# Fitting a nanobody to the helices and loops of an Aha1 family protein

The surface this nanobody covers has a helix running along one side, a loop with a pair of threonines on the other, and a cluster of aromatic side chains between them. It belongs to an Activator of Hsp90 ATPase 1 family protein from Flavobacteriaceae.

Target sequence: MIPIVVKIETNASKEKIWQAITEVNQMTKWFFEKIPDFEAKVGFETSFNVKSTTRDFYHQWKVKEVMLYERISYAWNYKDIIGESLSVFEIEDVDGKSILTISCFGLESLPKNIPEFTRESCLGGWNYFANRLKEYLEK

Starting nanobody: EVQLVESGGGLVQPGGSLRLSCVGSGRTENVFIMGWYRQAPGQEPEFLARITRGGDAEYADSVKGRFTISRDLAKSTVYLQMDYLKPEDTAVYYCNATIGFGLIVAWGQGTQVTVSS

Co-folded model of the target and the binder:
């Protein structure tokens, strides 16, 4: 399955982007408000509930890779729901600007009968968060 | 941000029909699921119906066969057709918008529906 890929181009530095995506007090301003804690450390785990219209989505993350200012990835699954995806954040400098690439792998492992896990739904969600992150970085 | 405005409520006789509209503005392109809820005074909000961008609809048992949800993506609008209305359908009706991951990003202010003879 082709991963979901979303890109953000910004004048913010790699360090500023890294802080925005790894410091919980920043993450809660553009990402999920309910994230209780976060550390960019391999093996770090966190979890939080998102109450939705017809069910709860209890998010569970485990950090898999960390390259300071360049790359962080974490596994992403849901309590009592089969399957697991991998989210990858990568920061690079291209032509004097910073580019953040968000890639989501393994969506095909999640149940196909849950509309929130469709490719269209997940792409919409990442685009929503990407737009909020870009605005956050550029204020 | 996404903003939602409901309309189409009013007073109707038992057995009558109403069509509610919920018009979205702002960043609606990422809204995947639109839904309708209602709340009578002193009661908890009740889920009624939801619809995906692809047109897949889901209904609460209490309204199946009487209510129909539909969506016009070009107008960023969701509709609730309510037929065979009963006095117990009296409530304030709200729409909401959900993006991926199940996150609700907006609620409307509500529109009153009153079913009375």
């Amino acid at each position: 399955m082709i991963p979901i890929v979303v890109k953000i181009e910004t004048n913010a530095s790699k360090e500023k982007i890294w802080q925005a995506i790894t410091e919980v007090n920043q993450m809660t301003k553009w990402f999920f408000e309910k994230i209780p804690d976060f550390e960019a450390k391999v093996g770090f785990e966190t979890s939080f509930n998102v109450k939705s219209t017809t069910r709860d989505f209890y998010h569970q993350w485990k950090v898999k890779e960390v390259m300071l200012y360049e790359r962080i990835s974490y596994a992403w699954n849901y309590k009592d729901i089969i399957g697991e995806s991998l989210s990858v954040f990568e920061i690079e400098d291209v032509d004097g600007k910073s580019i953040l690439t968000i890639s989501c792998f393994g969506l095909e492992s999640l149940p196909k009968n849950i509309p929130e896990f469709t490719r269209e739904s997940c792409l919409g969600g990442w685009n929503y968060f990407a737009n909020r992150l870009k605005e956050y970085l550029e204020k | 941000e996404v903003q939602l405005v409901e309309s189409g409520g009013g007073l109707v006789q038992p057995g009558g029909s109403l069509r509610l509209s919920c018009v979205g503005s702002g960043r609606t392109e990422n809204v995947f699921i639109m839904g309708w809820y209602r709340q009578a005074p002193g009661q908890e909000p009740e889920f009624l119906a939801r619809i995906t961008r692809g047109g897949d609809a889901e209904y609460a048992d209490s309204v199946k066969g009487r209510f129909t949800i539909s969506r016009d993506l070009a107008k960023s609008t969701v509709y609730l057709q309510m037929d065979y209305l009963k006095p117990e359908d009296t409530a304030v009706y709200y729409c909401n918008a959900t993006i991926g991951f199940g996150l609700i990003v907006a609620w409307g202010q509500g529109t009153q529906v009153t079913v009375s003879s």

Residues are numbered sequentially along each chain, without an antibody numbering scheme. All the structures here are computed, and every verdict on binding comes from a prediction of interface quality, with nothing measured.

At the start, the nanobody's CDR1 lies along the target helix that runs from E120 to E135. CDR2 offers arginines to the target's E116 and E120, framework residues meet its T53 and T54, and CDR3 reaches in among its aromatics. Each round makes one substitution in the current lead and is judged against that lead.

## The helix face

Round 1 makes F32T in the nanobody's CDR1, and predicted affinity rises. The phenylalanine rests against the target's P115, E120 and S121. Threonine gives up P115, keeps the other two and adds a hydrogen bond to S121. Elsewhere, the binder's R50 picks up P115 and its F101 reaches the target's C122. A small hydroxyl-bearing side chain probably suits this polar patch better than a large ring does. F32T goes into the current lead.

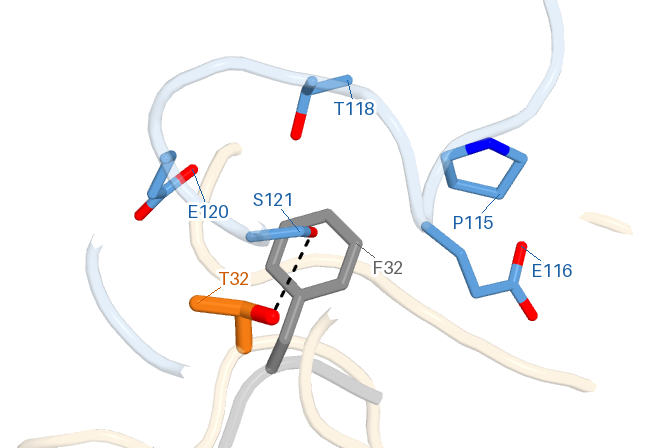
F32T beside the target's P115, E120 and S121, with the old side chain in gray, the new one in orange and target residues in blue. Each close-up shows one of several predicted models, with close polar atoms joined by dashes; the discussion ignores those that don't recur across predictions.

In round 2, V105I in CDR3 improves the modelled interface. Valine and isoleucine both lie against the target's Y128, so there is no new partner to account for the gain. Isoleucine keeps the branched, nonpolar character of valine, and its extra carbon may cover the tyrosine ring more fully. The current lead now carries F32T and V105I.

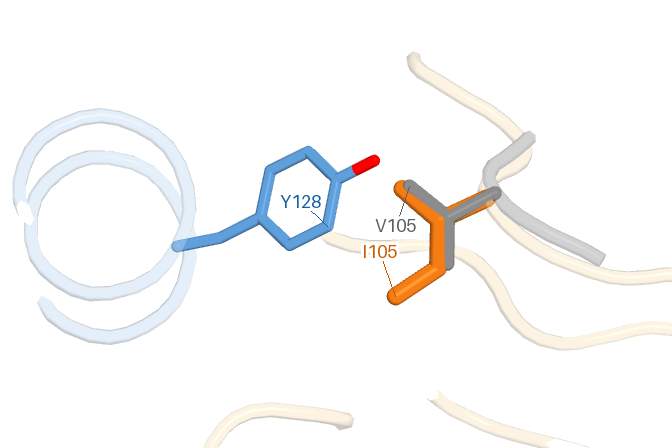
V105I next to the target's Y128.

Round 3 tries N30D in CDR1, and predicted binding stays about the same. The asparagine sits against G124 on the target helix, and aspartate touches both G124 and N127. The two side chains are nearly identical in shape, and the added negative charge forms no salt bridge, which may be why so little changes. The current lead keeps N30.

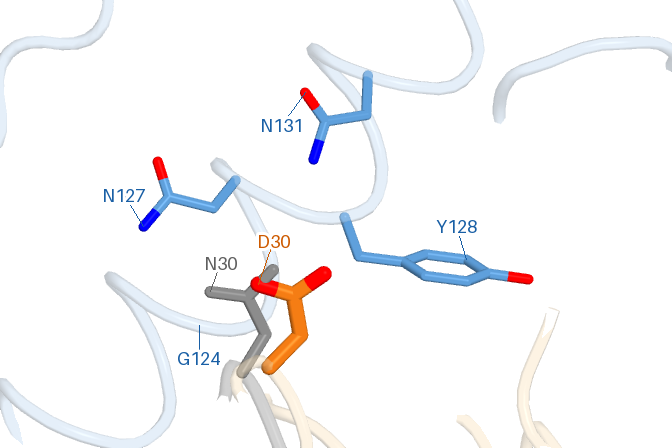
N30D near the target's G124, N127 and Y128.

## The tip of CDR3 and the aromatic cluster

With G102S in round 4, predicted affinity falls sharply. The binder's G102, in CDR3, makes a backbone hydrogen bond to the target's S52. The serine variant yields no reliable model of the complex, so its contacts cannot be read. Glycine fits tight spaces and allows backbone angles that other residues resist, and either property could matter here. The glycine stays.

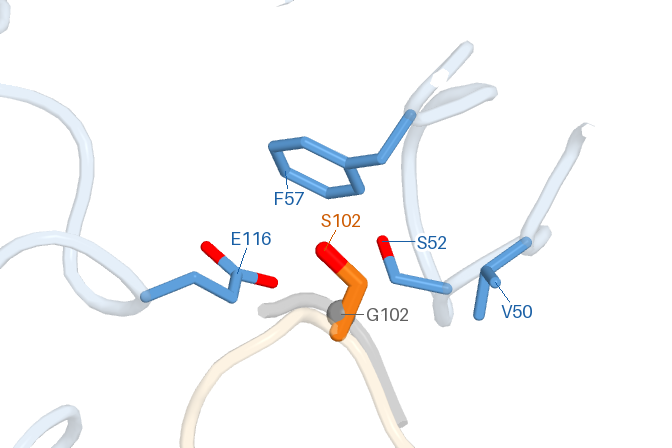
G102S with the target's V50, S52 and F57.

Round 5 moves one residue along CDR3 with L103N, which is predicted to bind worse. Leucine nestles against the target's Y128 and F129, whereas asparagine only grazes those rings and the target's F32 and V50. This is a greasy neighbourhood, where an amide would likely shed water without finding hydrogen bonds to replace it. L103 is retained.

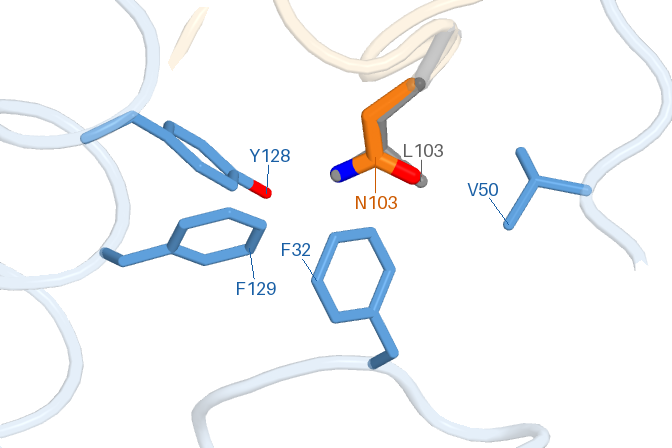
L103N among the target's F32, V50, Y128 and F129.

Round 6 brings F101T, also in CDR3, and the modelled interface deteriorates badly. The phenylalanine is surrounded by the target's F32, W76, C122, G125, W126 and F129, while its backbone hydrogen-bonds to H59. Threonine keeps only the contact with the target's F32.

Other binder residues adjust: I99 reaches F129, L103 trades Y128 for V50, and the framework's F47 touches T53. None of this makes up the loss. The ring appears to be an anchor, filling a hydrophobic pocket that threonine is too small and too polar to occupy. The current lead keeps F101.

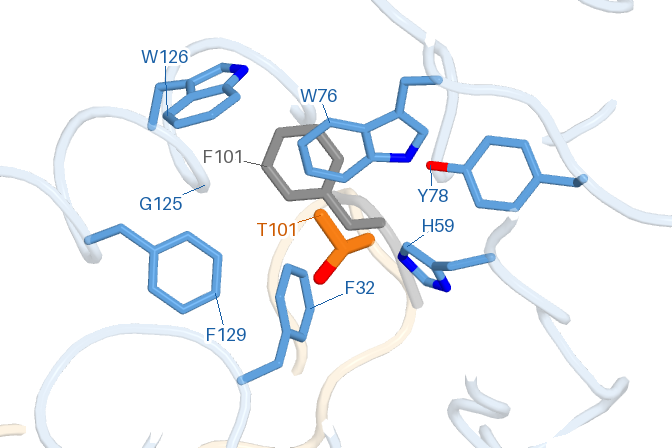
F101T with the target's F32, H59, W76, G125, W126 and F129.

In round 7 the substitution is G102A, and predicted binding is much weaker. Alanine touches the target's F57, but the backbone hydrogen bond to S52 disappears. The binder's F101 also loses C122, and its I104 loses T53. Since a lone methyl group is this costly, the trouble with serine probably goes beyond its hydroxyl: any side chain here may push the loop out of place. G102 remains.

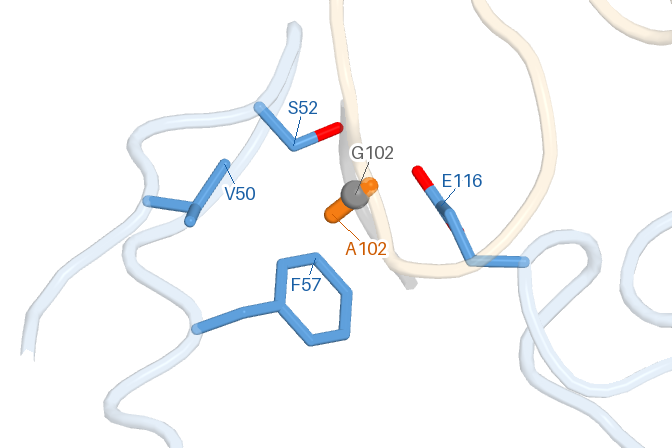
G102A beside the target's V50, S52 and F57.

## CDR1 and the turn of CDR3

Round 8 returns to CDR1 with N30K, and the design is predicted to bind far worse. Asparagine's contact with the target's G124 gives way to a faint brush against G124 and N127. So small a change in contacts does not explain so large a drop. Aspartate is tolerated here, so lysine's positive charge or its length may be responsible. The substitution is dropped.

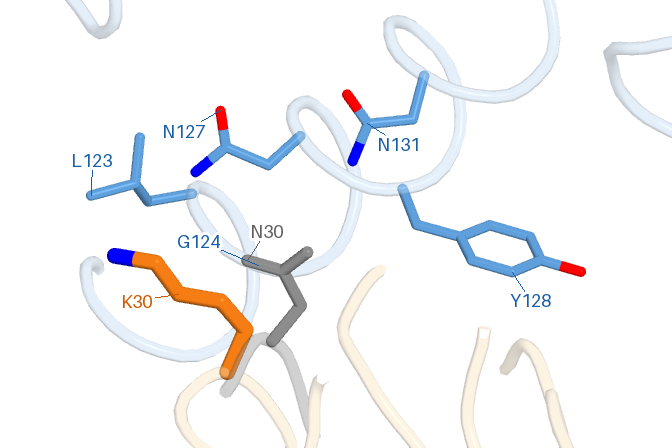
N30K near the target's G124, N127 and N131.

Predicted affinity falls with I33F, the CDR1 substitution of round 9. The ring meets the same target residues as isoleucine, P115 and E116, but its neighbours fare differently. The binder's T32 loses both its contact with E120 and its hydrogen bond to S121, and R50 no longer leans on T54, although N30 gains Y128. The extra bulk seems to unsettle the surrounding fit, and the current lead holds on to I33.

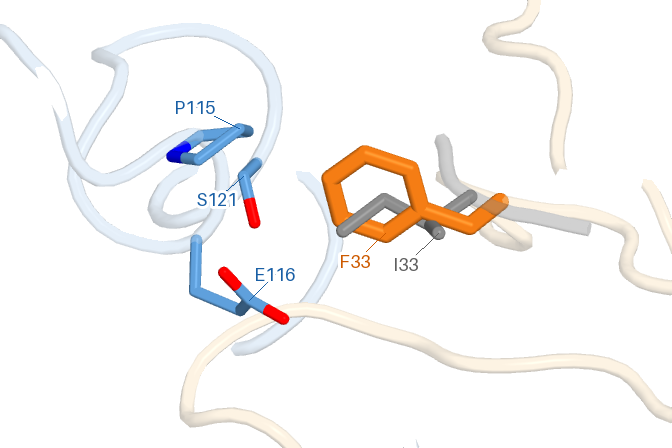
I33F with the target's P115, E116 and S121.

Round 10 tests G102D in CDR3, and predicted affinity falls steeply. In place of glycine and its backbone bond to the target's S52, aspartate leaves no complex that can be modelled with confidence. Charge might add to the problem, but neutral serine and alanine are also very costly. The simplest inference is that this turn needs a residue with no side chain, and glycine is kept.

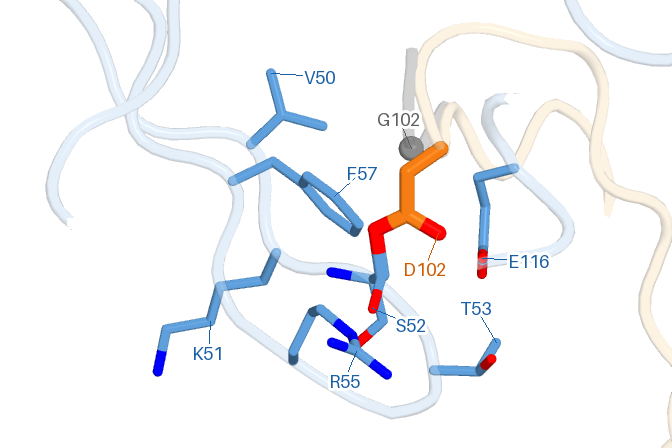
G102D with the target's V50, S52, F57 and E116.

For N30I in round 11, the modelled interface is essentially unchanged. Isoleucine keeps this CDR1 position's contact with the target's G124 and adds Y128. The binder's I99 gains G124, while its F101 loses C122. That a nonpolar side chain does about as well as asparagine suggests the amide is doing no essential work. The current lead stays as it is.

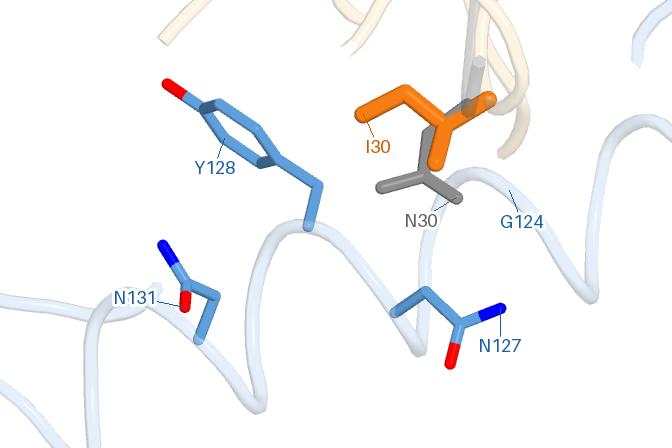
N30I beside the target's G124, N127 and Y128.

## CDR2 and the target's glutamates

Round 12 puts R53P into CDR2, and predicted binding is weaker. Arginine lies against the target's E120 and forms a salt bridge with it, while proline hardly reaches E120 or S121. CDR1 loosens too, with N30 leaving G124 and T32 losing E120 and its hydrogen bond to S121. Proline both removes the charge and restricts the backbone, so this round cannot say which matters more. R53 stays.

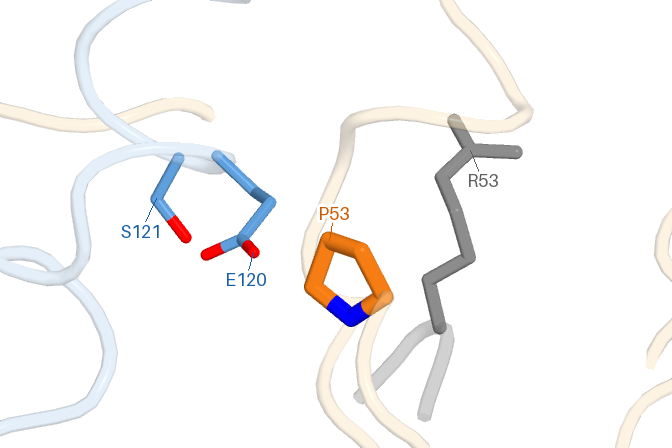
R53P facing the target's E120 and S121.

R50K, in round 13, is predicted to bind worse. This CDR2 arginine bridges two parts of the target, hydrogen-bonding to T53, resting on T54 and P115, and pairing with E116. Lysine keeps the salt bridge and hydrogen-bonds to both threonines, but loses P115. Positive charge alone is evidently not the whole story, and arginine's broad, flat guanidinium group may fill the space better. The current lead retains R50.

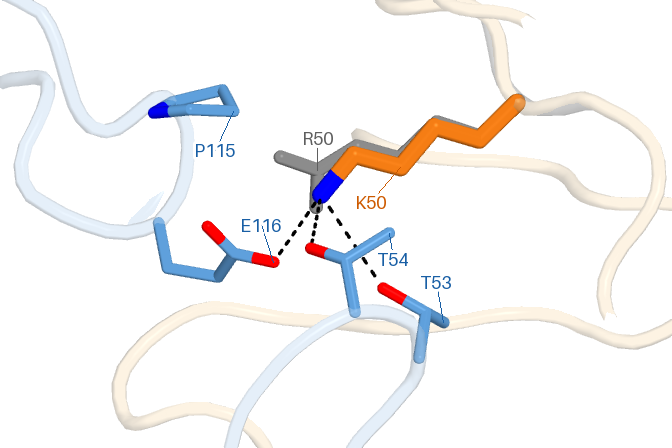
R50K between the target's T53, T54, P115 and E116.

## The threonine loop and the helix opposite

Round 14 introduces I104F in CDR3, and the modelled interface deteriorates markedly. Phenylalanine touches the target's S52 and T53, just as isoleucine does. However, the binder's G102 loses its backbone hydrogen bond to S52, and R50 loses its packing against T54. A plausible reading is that the ring is too large to sit against this loop without displacing its neighbours. I104 is kept.

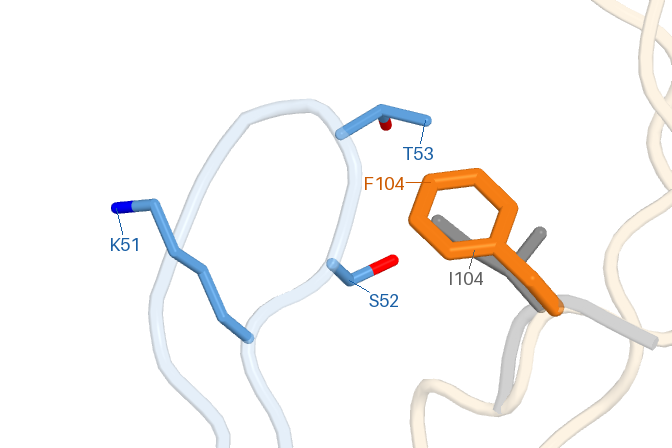
I104F against the target's K51, S52 and T53.

With T32N in CDR1, round 15 sees predicted affinity rise. Like threonine, asparagine lies against the target's E120 and S121 and hydrogen-bonds to S121, but it also bonds to T118. Meanwhile the binder's F101 exchanges packing on C122 for H59, and I104 loses T53. An amide has separate donor and acceptor groups, which probably lets it engage both target hydroxyls. This design becomes the current lead, with N32 and I105.

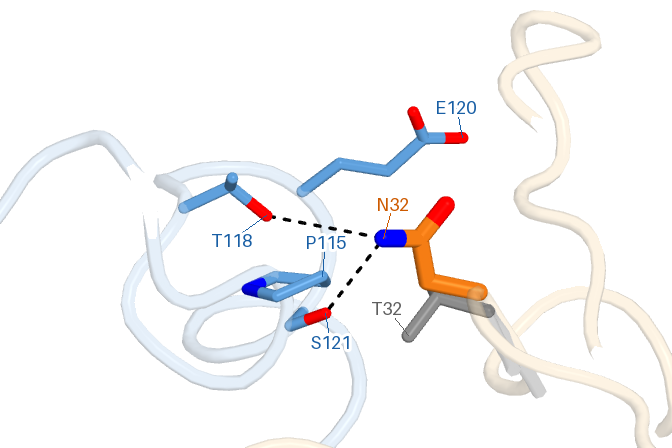
T32N with the target's T118, E120 and S121.

Round 16 tries I104W in CDR3, and predicted binding is far weaker. Isoleucine rests on the target's S52, but tryptophan shifts over to T53, and the binder's framework residue W107 loses its own contact with T53. Together with the phenylalanine result, this points to a site with little room for an aromatic ring. The isoleucine stays in place.

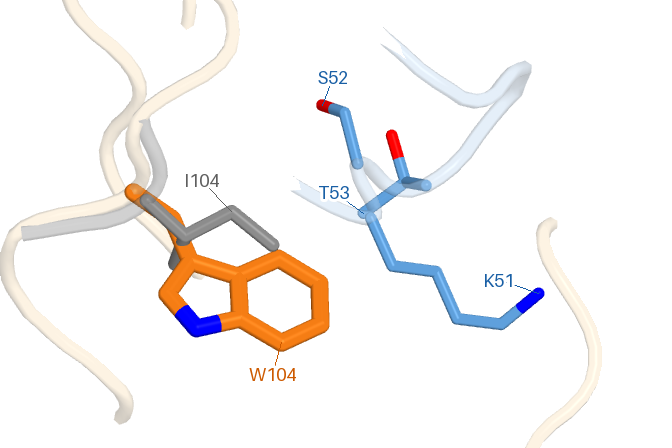
I104W beside the target's K51, S52 and T53.

In round 17, N30Q leaves predicted affinity about level. The longer CDR1 amide keeps the target's G124 and extends to N127 and Y128, showing that more contacts need not mean a better prediction. Glutamine is nearly as long as lysine, which makes charge the likelier reason for lysine's poor showing. The current lead keeps N30.

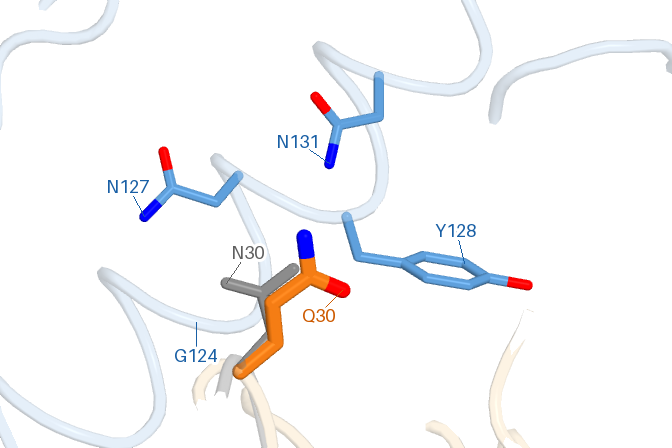
N30Q along the target's G124, N127 and Y128.

## What this surface asks of a binder

The best design is the one from round 15. It differs from the start by F32N and V105I, has a confidently modelled interface, and is predicted to bind far better than the starting nanobody.

Final nanobody: EVQLVESGGGLVQPGGSLRLSCVGSGRTENVNIMGWYRQAPGQEPEFLARITRGGDAEYADSVKGRFTISRDLAKSTVYLQMDYLKPEDTAVYYCNATIGFGLIIAWGQGTQVTVSS

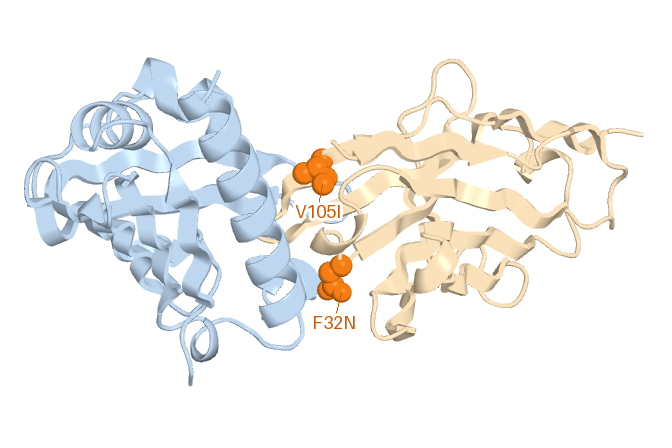
The whole final complex, with the target in pale blue, the binder in pale orange and the side chains changed by F32N and V105I as orange spheres.

The predictions favor a hydrophobic CDR3 with a precise fit. The binder's F101 fills the pocket lined by the target's F32, W76, W126 and F129, with L103 against F129 and isoleucine at 105 against Y128. Position 102 calls for glycine, and 104 for a compact side chain such as isoleucine beside the target's S52.

Around that core, the models prefer a small polar residue at binder position 32, with asparagine the best of those tried, bonding to the target's T118 and S121. They favor isoleucine at 33 and arginine at 50, both facing the target's P115 and E116. Arginine also beats proline at 53, although its salt bridge to E120 is absent from the final model. Position 30 is fairly permissive, accepting asparagine, aspartate, isoleucine or glutamine.

The changes to avoid, by these predictions, are smaller polar residues at binder positions 101 and 103, a side chain at 102, aromatic rings at 33 and 104, proline at 53, and lysine at 30 or 50.